# Side-chain replacements in a minibinder against a thioesterase family protein

The binder covered the edge of a β-sheet, with the adjoining sheet face and loops, on a thioesterase family protein from Pseudomonadota. All structures and outcomes described here were computed, and none was verified by measurement.

Target sequence: MSEQRPVPAPRSIFNLFYDLSTRWADNDMYGHVNNVVFYAYFDTVVNRYLIEEGGMRPGVDPVVGYVVSSSANYFASIAHPAEIVCGLRVVRLGAKSCTWEIGVFLENDEESRVTGRFTHAFVDTTTGASAEIPEPLRRVLQKLT

Starting binder, 63 residues: SRWRLILENGRYEGRMKDGHALFGNIEDTPYSQSIVAIPAKDMEDAAKKVLEYFEDAEIEEIN

In silico complex, binder last:
């Protein structure tokens, strides 16, 4: 399992894409988007989906998804200025958690330059206990499985 | 003592820090990185949560 070398994700495995703009500050001193910045892109697109399609209300809903696991594989660099598209899918959907996969592509790429995974675990903020994924969010997550 | 966590994507070692169980992937490279961070009271609490959140996780205290 851990001996298997990661490979780029084909663009074709994703059926939902969001456009993002890079910023001047995203580049590090070597002239490419800093690896840590890609985590901000991942966070942006998964939460955009939950808000726009699932009706999630940050700071209002009592049950929230926390990122309890994150990973990234860096196959090729991206440099500002660039037009990025992020492909999104759900690779696992459990009762209280889900795992996203995010592929980062330039416009004409057929394979991801960066692939990330985020696992959200849902927690009731009033009790601190694990909670089931709220039904509206579960419905829209199912569309990306 | 150390704690070992095994997931689909790698092997991790961890400890409690600042209200979280932090597990670092022992096979991280500059081009392949991962981390697990679980809000928890102690490692026993974290282990219960790990098993709840990750389908095929294995977690144990090791010498």

In the starting model, binder residues 31–37 paired through backbone hydrogen bonds with target residues 68–74. Binder Glu52, Tyr53 and Phe54, at the end of the helix, met the neighbouring surface. Each mutant was made from the running best and compared with it.

## Ile35→His + Tyr53→Trp

Once Ile35→His + Tyr53→Trp was introduced, the predicted interaction strengthened. Binder Trp53 kept the tyrosine's contacts with target Val68, Ser97, Ala121 and Ser130, and also packed against Val123 and Ser130, suggesting that the larger ring covered this patch more fully. On the pairing strand, His35 retained the backbone bond to target Ser70 but lost that to Ser69. Neither replacement was isolated, and both were carried forward.

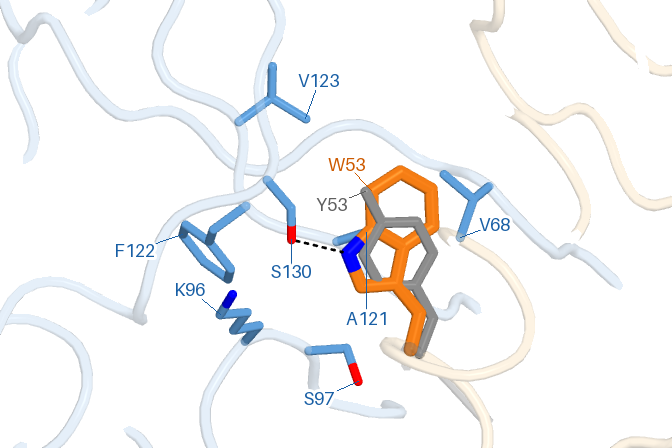
Binder Tyr53→Trp near target Val68, Ala121 and Val123, with the old side chain gray, the new one orange and target residues blue. Only one of the repeated predictions is pictured each time, with dashes for its possible hydrogen bonds; some don't hold up in repeat predictions, and the text doesn't count them.

## His20→Phe + Gly24→Lys

Introducing His20→Phe + Gly24→Lys gave no appreciable shift in predicted binding. Both positions lay on the binder's third strand and made no lasting target contact before or after. The running best was retained.

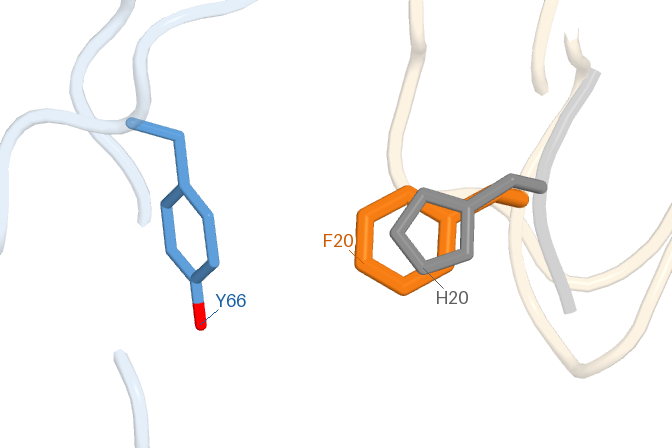
Binder His20→Phe with target Tyr66.

## His35→Leu + Val36→Ile + Ala37→Phe + Glu55→Asp

Against the running best, His35→Leu + Val36→Ile + Ala37→Phe + Glu55→Asp was predicted to give a poorer binder. The bulkier, more hydrophobic strand kept its contacts with target Val68, Ser69 and Ser70 without adding any. Loop residue Asp55 only grazed target Arg92, against which the glutamate had packed. No single cause could be assigned, and the mutant was dropped.

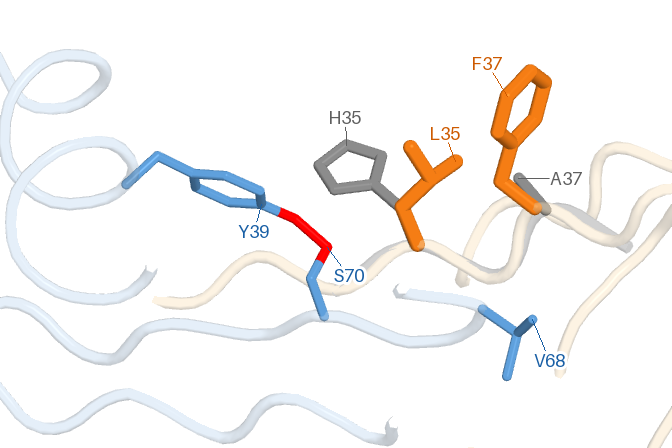
Binder His35→Leu and Ala37→Phe with target Tyr39, Val68 and Ser70.

## Ile38→Phe + Phe54→Tyr

According to the prediction, Ile38→Phe + Phe54→Tyr made the binder far worse at holding the target. Binder Phe38 lay against target Val68 as isoleucine had. Tyr54 hydrogen-bonded to target Thr119 but gave up the phenylalanine's packing on Val68 and Ser69. Binder Glu52 also lost its salt bridge to target Lys96, and Trp53 its contact with Val123. Accommodating the hydroxyl may have displaced this end of the helix. Neither replacement was kept.

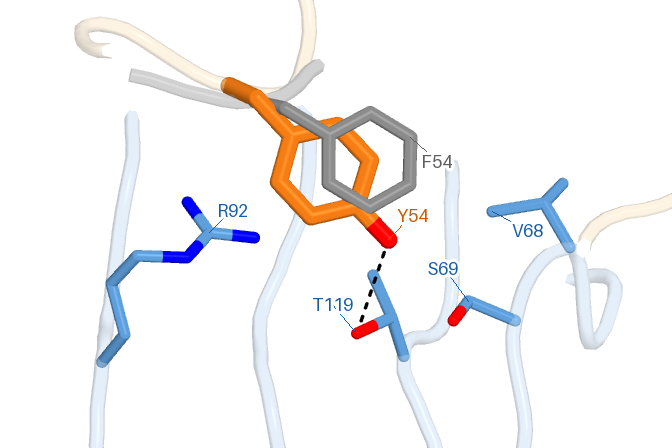
Binder Phe54→Tyr with target Val68, Ser69, Arg92 and Thr119.

## Asn9→Asp + Glu27→Asp + Glu55→Asp

Where Asn9→Asp + Glu27→Asp + Glu55→Asp was made, predicted affinity climbed. Binder loop positions 9 and 27 stayed clear of the target, while Asp55 added a salt bridge to its packing on target Arg92. The shorter side chain may have placed its carboxylate better, although it had formed no bridge alongside the earlier strand replacements. This mutant became the running best.

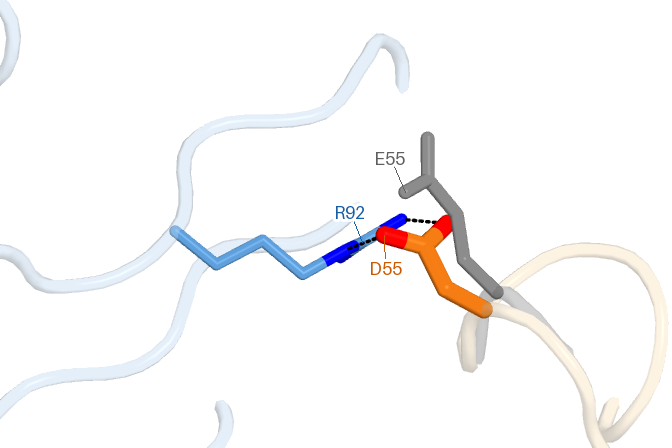
Binder Glu55→Asp with target Arg92.

## Tyr31→Ala + Ser34→Phe + Ala37→Ser

With Tyr31→Ala + Ser34→Phe + Ala37→Ser in place, the modelled interaction weakened sharply. The original residues had met target Tyr74, Ser71 and Val68, respectively, along the paired strands. The mutant could not be placed reliably on the target, so crowding by Phe34 remained only a conjecture. It was discarded.

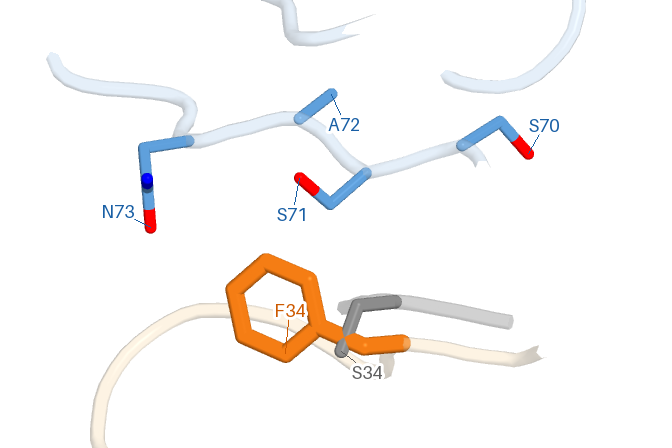
Binder Ser34→Phe with target Ser70, Ser71, Ala72 and Asn73.

## Gln33→Ser + His35→Phe + Val36→Ile + Ala37→Leu

Introducing Gln33→Ser + His35→Phe + Val36→Ile + Ala37→Leu brought a large decline in predicted binding. The strand stayed paired and gained contacts: Ser33 hydrogen-bonded to target Tyr74, while Phe35 and Ile36 packed on target Ser70 and Ser69. However, binder Ser32 lost its hydrogen bond to target Asn73, and Trp53 no longer reached Val123. The added bulk may have altered how the binder sat. The running best stood.

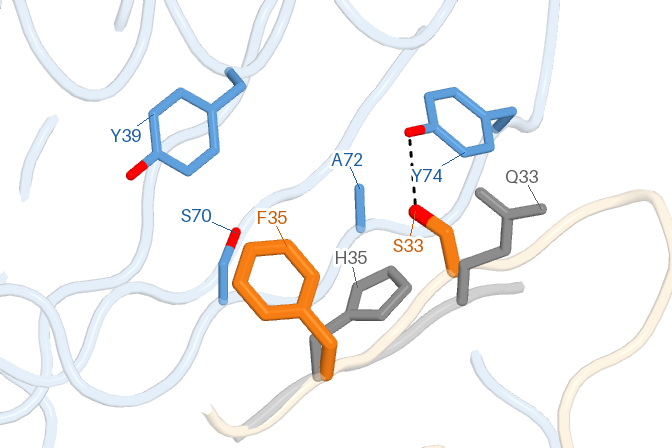
Binder Gln33→Ser and His35→Phe with target Tyr39, Ser70, Ala72 and Tyr74.

## Pro30→Gly + Ser32→Thr + Ser34→Met + Val36→Tyr

Relative to the running best, Pro30→Gly + Ser32→Thr + Ser34→Met + Val36→Tyr was predicted to leave a much poorer binder. Binder Ser32 and Ser34 had contacted target Asn73 and Ser71, whereas Pro30 and Val36 had only brushed the surface. No dependable binding geometry emerged for the mutant. Larger strand residues or a more flexible loop could have been responsible, and none of the replacements was kept.

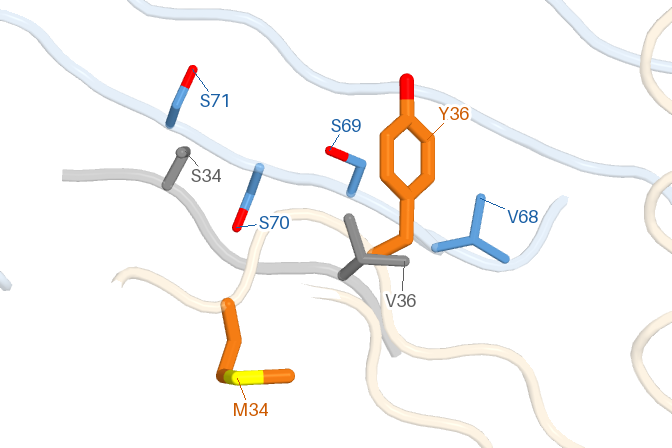
Binder Val36→Tyr and Ser34→Met with target Val68, Ser69, Ser70 and Ser71.

## His35→Gln + Trp53→Ala

According to the prediction, His35→Gln + Trp53→Ala left the binder much less able to hold the target. Binder Ala53 preserved backbone bonds to target Arg92 and Ser97 but lost all the tryptophan's packing and its hydrogen bond to Ser130. Gln35 stayed paired and added a backbone bond to target Ser69. Uncovering the hydrophobic patch was the likelier cause, and the mutant was dropped.

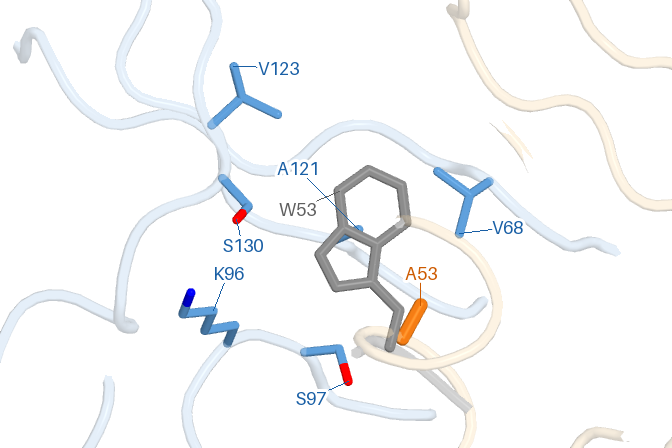
Binder Trp53→Ala with target Val68, Ser97, Ala121, Val123 and Ser130.

## Thr29→Gly + Gln33→Ser + Ala37→Leu + Trp53→Tyr

Where Thr29→Gly + Gln33→Ser + Ala37→Leu + Trp53→Tyr was made, predicted affinity fell steeply. Binder Tyr53 still met target Ser97, Ala121 and Ser130 but not Val68 or Val123, and Phe54 also left Val68. Ser33 gained a backbone hydrogen bond with target Tyr39, Leu37 stayed paired, and loop position 29 remained out of contact. The result was consistent with a preference for the larger ring, without isolating it. The running best was unchanged.

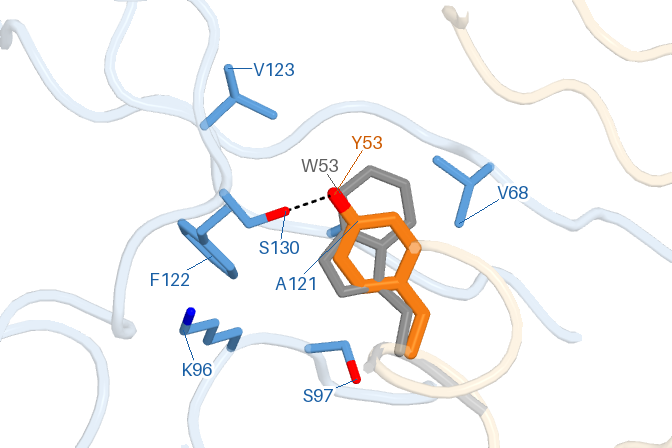
Binder Trp53→Tyr with target Val68, Ser97, Ala121, Val123 and Ser130.

## Gln33→Ser + His35→Thr + Ile38→Phe

Once Gln33→Ser + His35→Thr + Ile38→Phe was introduced, the computed interaction weakened. Binder Ser33 hydrogen-bonded to target Tyr39 and Tyr74, Thr35 stayed paired, and Phe38 packed more fully on target Val68. Meanwhile, binder Ser32 lost its bond to target Asn73, and Trp53 its packing on Val123 and Ser130. These losses apparently outweighed the gains, and the mutant was set aside.

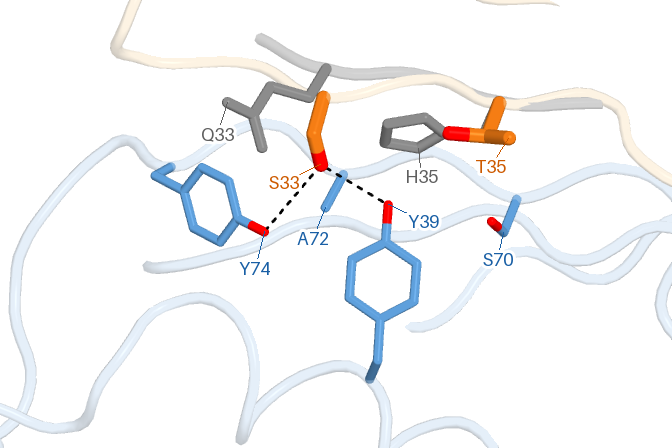
Binder Gln33→Ser and His35→Thr with target Tyr39, Ser70, Ala72 and Tyr74.

## Gln33→Asp + His35→Thr

Introducing Gln33→Asp + His35→Thr produced a decline in predicted binding. Beyond the existing backbone pairing, binder Asp33 bonded to and packed against target Tyr39 and Tyr74, and Thr35 added a hydrogen bond to target Ser70. Binder Ser32 again lost its bond to target Asn73. Stripping water from a carboxylate without a positive partner may also have been costly. Neither replacement was retained.

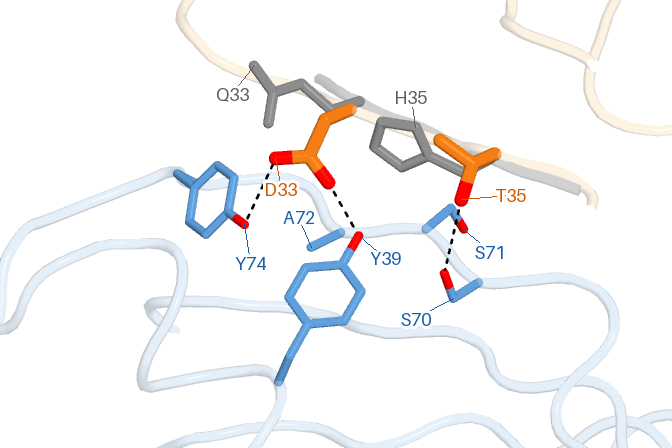
Binder Gln33→Asp and His35→Thr with target Tyr39, Ser70, Ala72 and Tyr74.

## Ser32→His + Asp55→Glu

Against the running best, Ser32→His + Asp55→Glu was expected to yield a poorer binder. Binder His32 kept the hydrogen bond to target Asn73 and added packing there. Glu55 still touched target Arg92 but formed no salt bridge, plausibly accounting for the decline. The mutant was not carried forward.

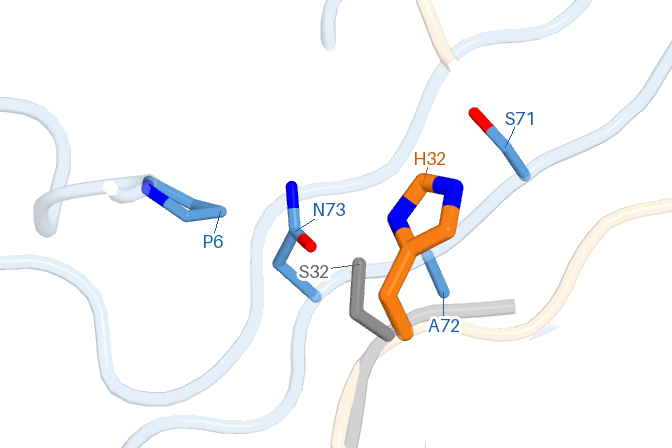
Binder Ser32→His with target Pro6, Ser71, Ala72 and Asn73.

## Asp28→Asn + Tyr31→Trp + Asp45→Glu + Leu51→Lys

According to the prediction, Asp28→Asn + Tyr31→Trp + Asp45→Glu + Leu51→Lys made the binder better at holding the target. Binder Trp31 kept the tyrosine's backbone bond to target Tyr74, and His35 gained one to Ser69. Loop position 28 and helix positions 45 and 51 had no persistent target contact in either design. The contacts offered little explanation for the gain. All four replacements entered the running best.

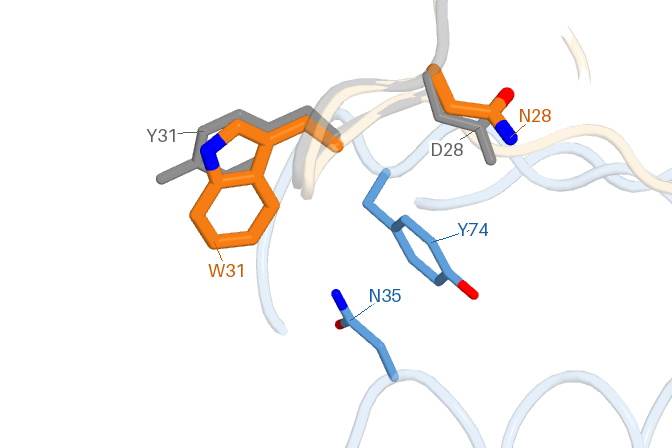
Binder Tyr31→Trp and Asp28→Asn with target Asn35 and Tyr74.

## Leu7→Glu + Gly10→Ile + Ala37→Met + Asp55→Ser

Where Leu7→Glu + Gly10→Ile + Ala37→Met + Asp55→Ser was made, predicted affinity dropped markedly. Uncharged binder Ser55 lost contact with target Arg92. Met37 stayed paired with target Val68, but binder His35 lost its bond to Ser69, and a new salt bridge from binder Glu8 to target Arg117 did not compensate. Strand positions 7 and 10 lay outside the interface, although replacing them might have strained the fold. The mutant was discarded.

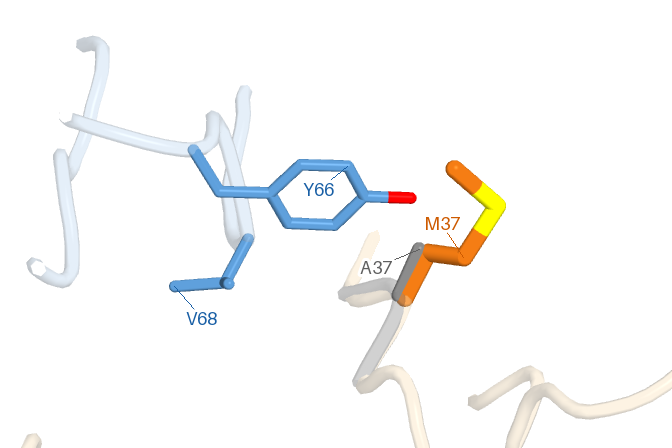
Binder Ala37→Met with target Tyr66 and Val68.

## His20→Phe + Asn28→Asp + Trp31→Tyr + Asp55→Glu

With His20→Phe + Asn28→Asp + Trp31→Tyr + Asp55→Glu introduced, the predicted interaction weakened. Binder positions 20 and 28 remained out of contact, and Tyr31 kept the backbone bond to target Tyr74. Glu55 no longer engaged target Arg92, again suggesting that aspartate fitted better, though the reversions at 28 and 31 could have contributed. The running best was kept.

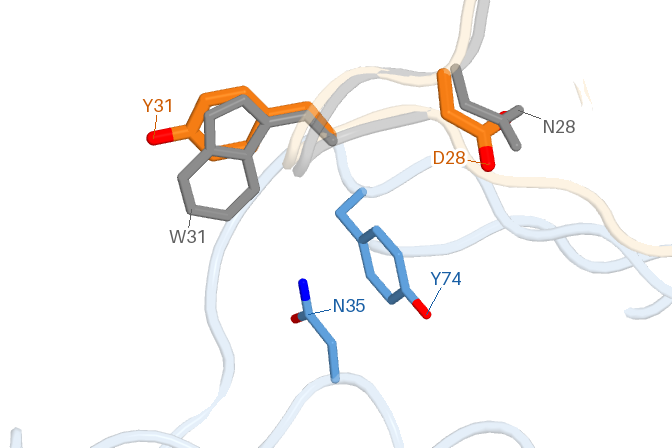
Binder Trp31→Tyr and Asn28→Asp with target Asn35 and Tyr74.

## Glu8→Asp + Gln33→Asp + Val36→Ile

Introducing Glu8→Asp + Gln33→Asp + Val36→Ile led to a large decline in predicted binding. Binder Asp8, in a loop, gained a salt bridge to target Arg92, Asp33 bonded to target Tyr39 and Tyr74, and Ile36 packed on Ser69. In exchange, binder His35 and Trp53 lost backbone bonds to target Ser69 and Arg92, and Glu52 lost its bridge to Lys96. The new contacts may have drawn the binder into a less favorable position, and the mutant was dropped.

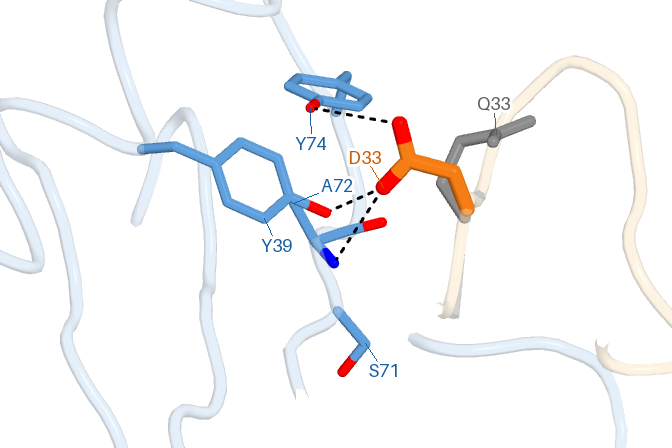
Binder Gln33→Asp with target Tyr39, Ser71, Ala72 and Tyr74.

## The final design

The overall best combined Ile35→His + Tyr53→Trp, Asn9→Asp + Glu27→Asp + Glu55→Asp, and Asp28→Asn + Tyr31→Trp + Asp45→Glu + Leu51→Lys. It was predicted to bind far better than the starting design, with a confidently modelled interface.

Final sequence: SRWRLILEDGRYEGRMKDGHALFGNIDNTPWSQSHVAIPAKDMEEAAKKVKEWFDDAEIEEIN

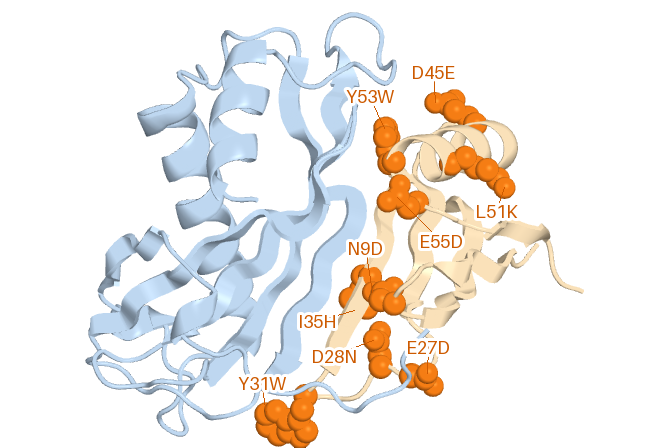
The final complex, with the target pale blue, the binder pale orange and side chains differing from the start as orange spheres.

## What the predictions favored

Since replacements were always made in groups, these preferences were inferred. The predictions favored backbone pairing along target residues 68–74, made by binder Trp31, Gln33, His35 and Ala37, with small serines at 32 and 34 facing target Asn73 and Ser71. Beside this strand, they favored tryptophan at binder position 53, spanning target Val68, Ala121 and Val123, and phenylalanine at 54, against Val68, Ser69 and Thr119. Acidic binder residues completed the interface, with Glu52 bridging to target Lys96 and the short Asp55 to Arg92.

The predictions disfavored mutants that shrank binder position 53, added a hydroxyl at 54, or replaced Asp55 with glutamate or serine. Mutants with more bulk at 34, 36, 37 or 38, or with serine or aspartate at 33, also fared worse, often despite new local contacts that came at the expense of established ones.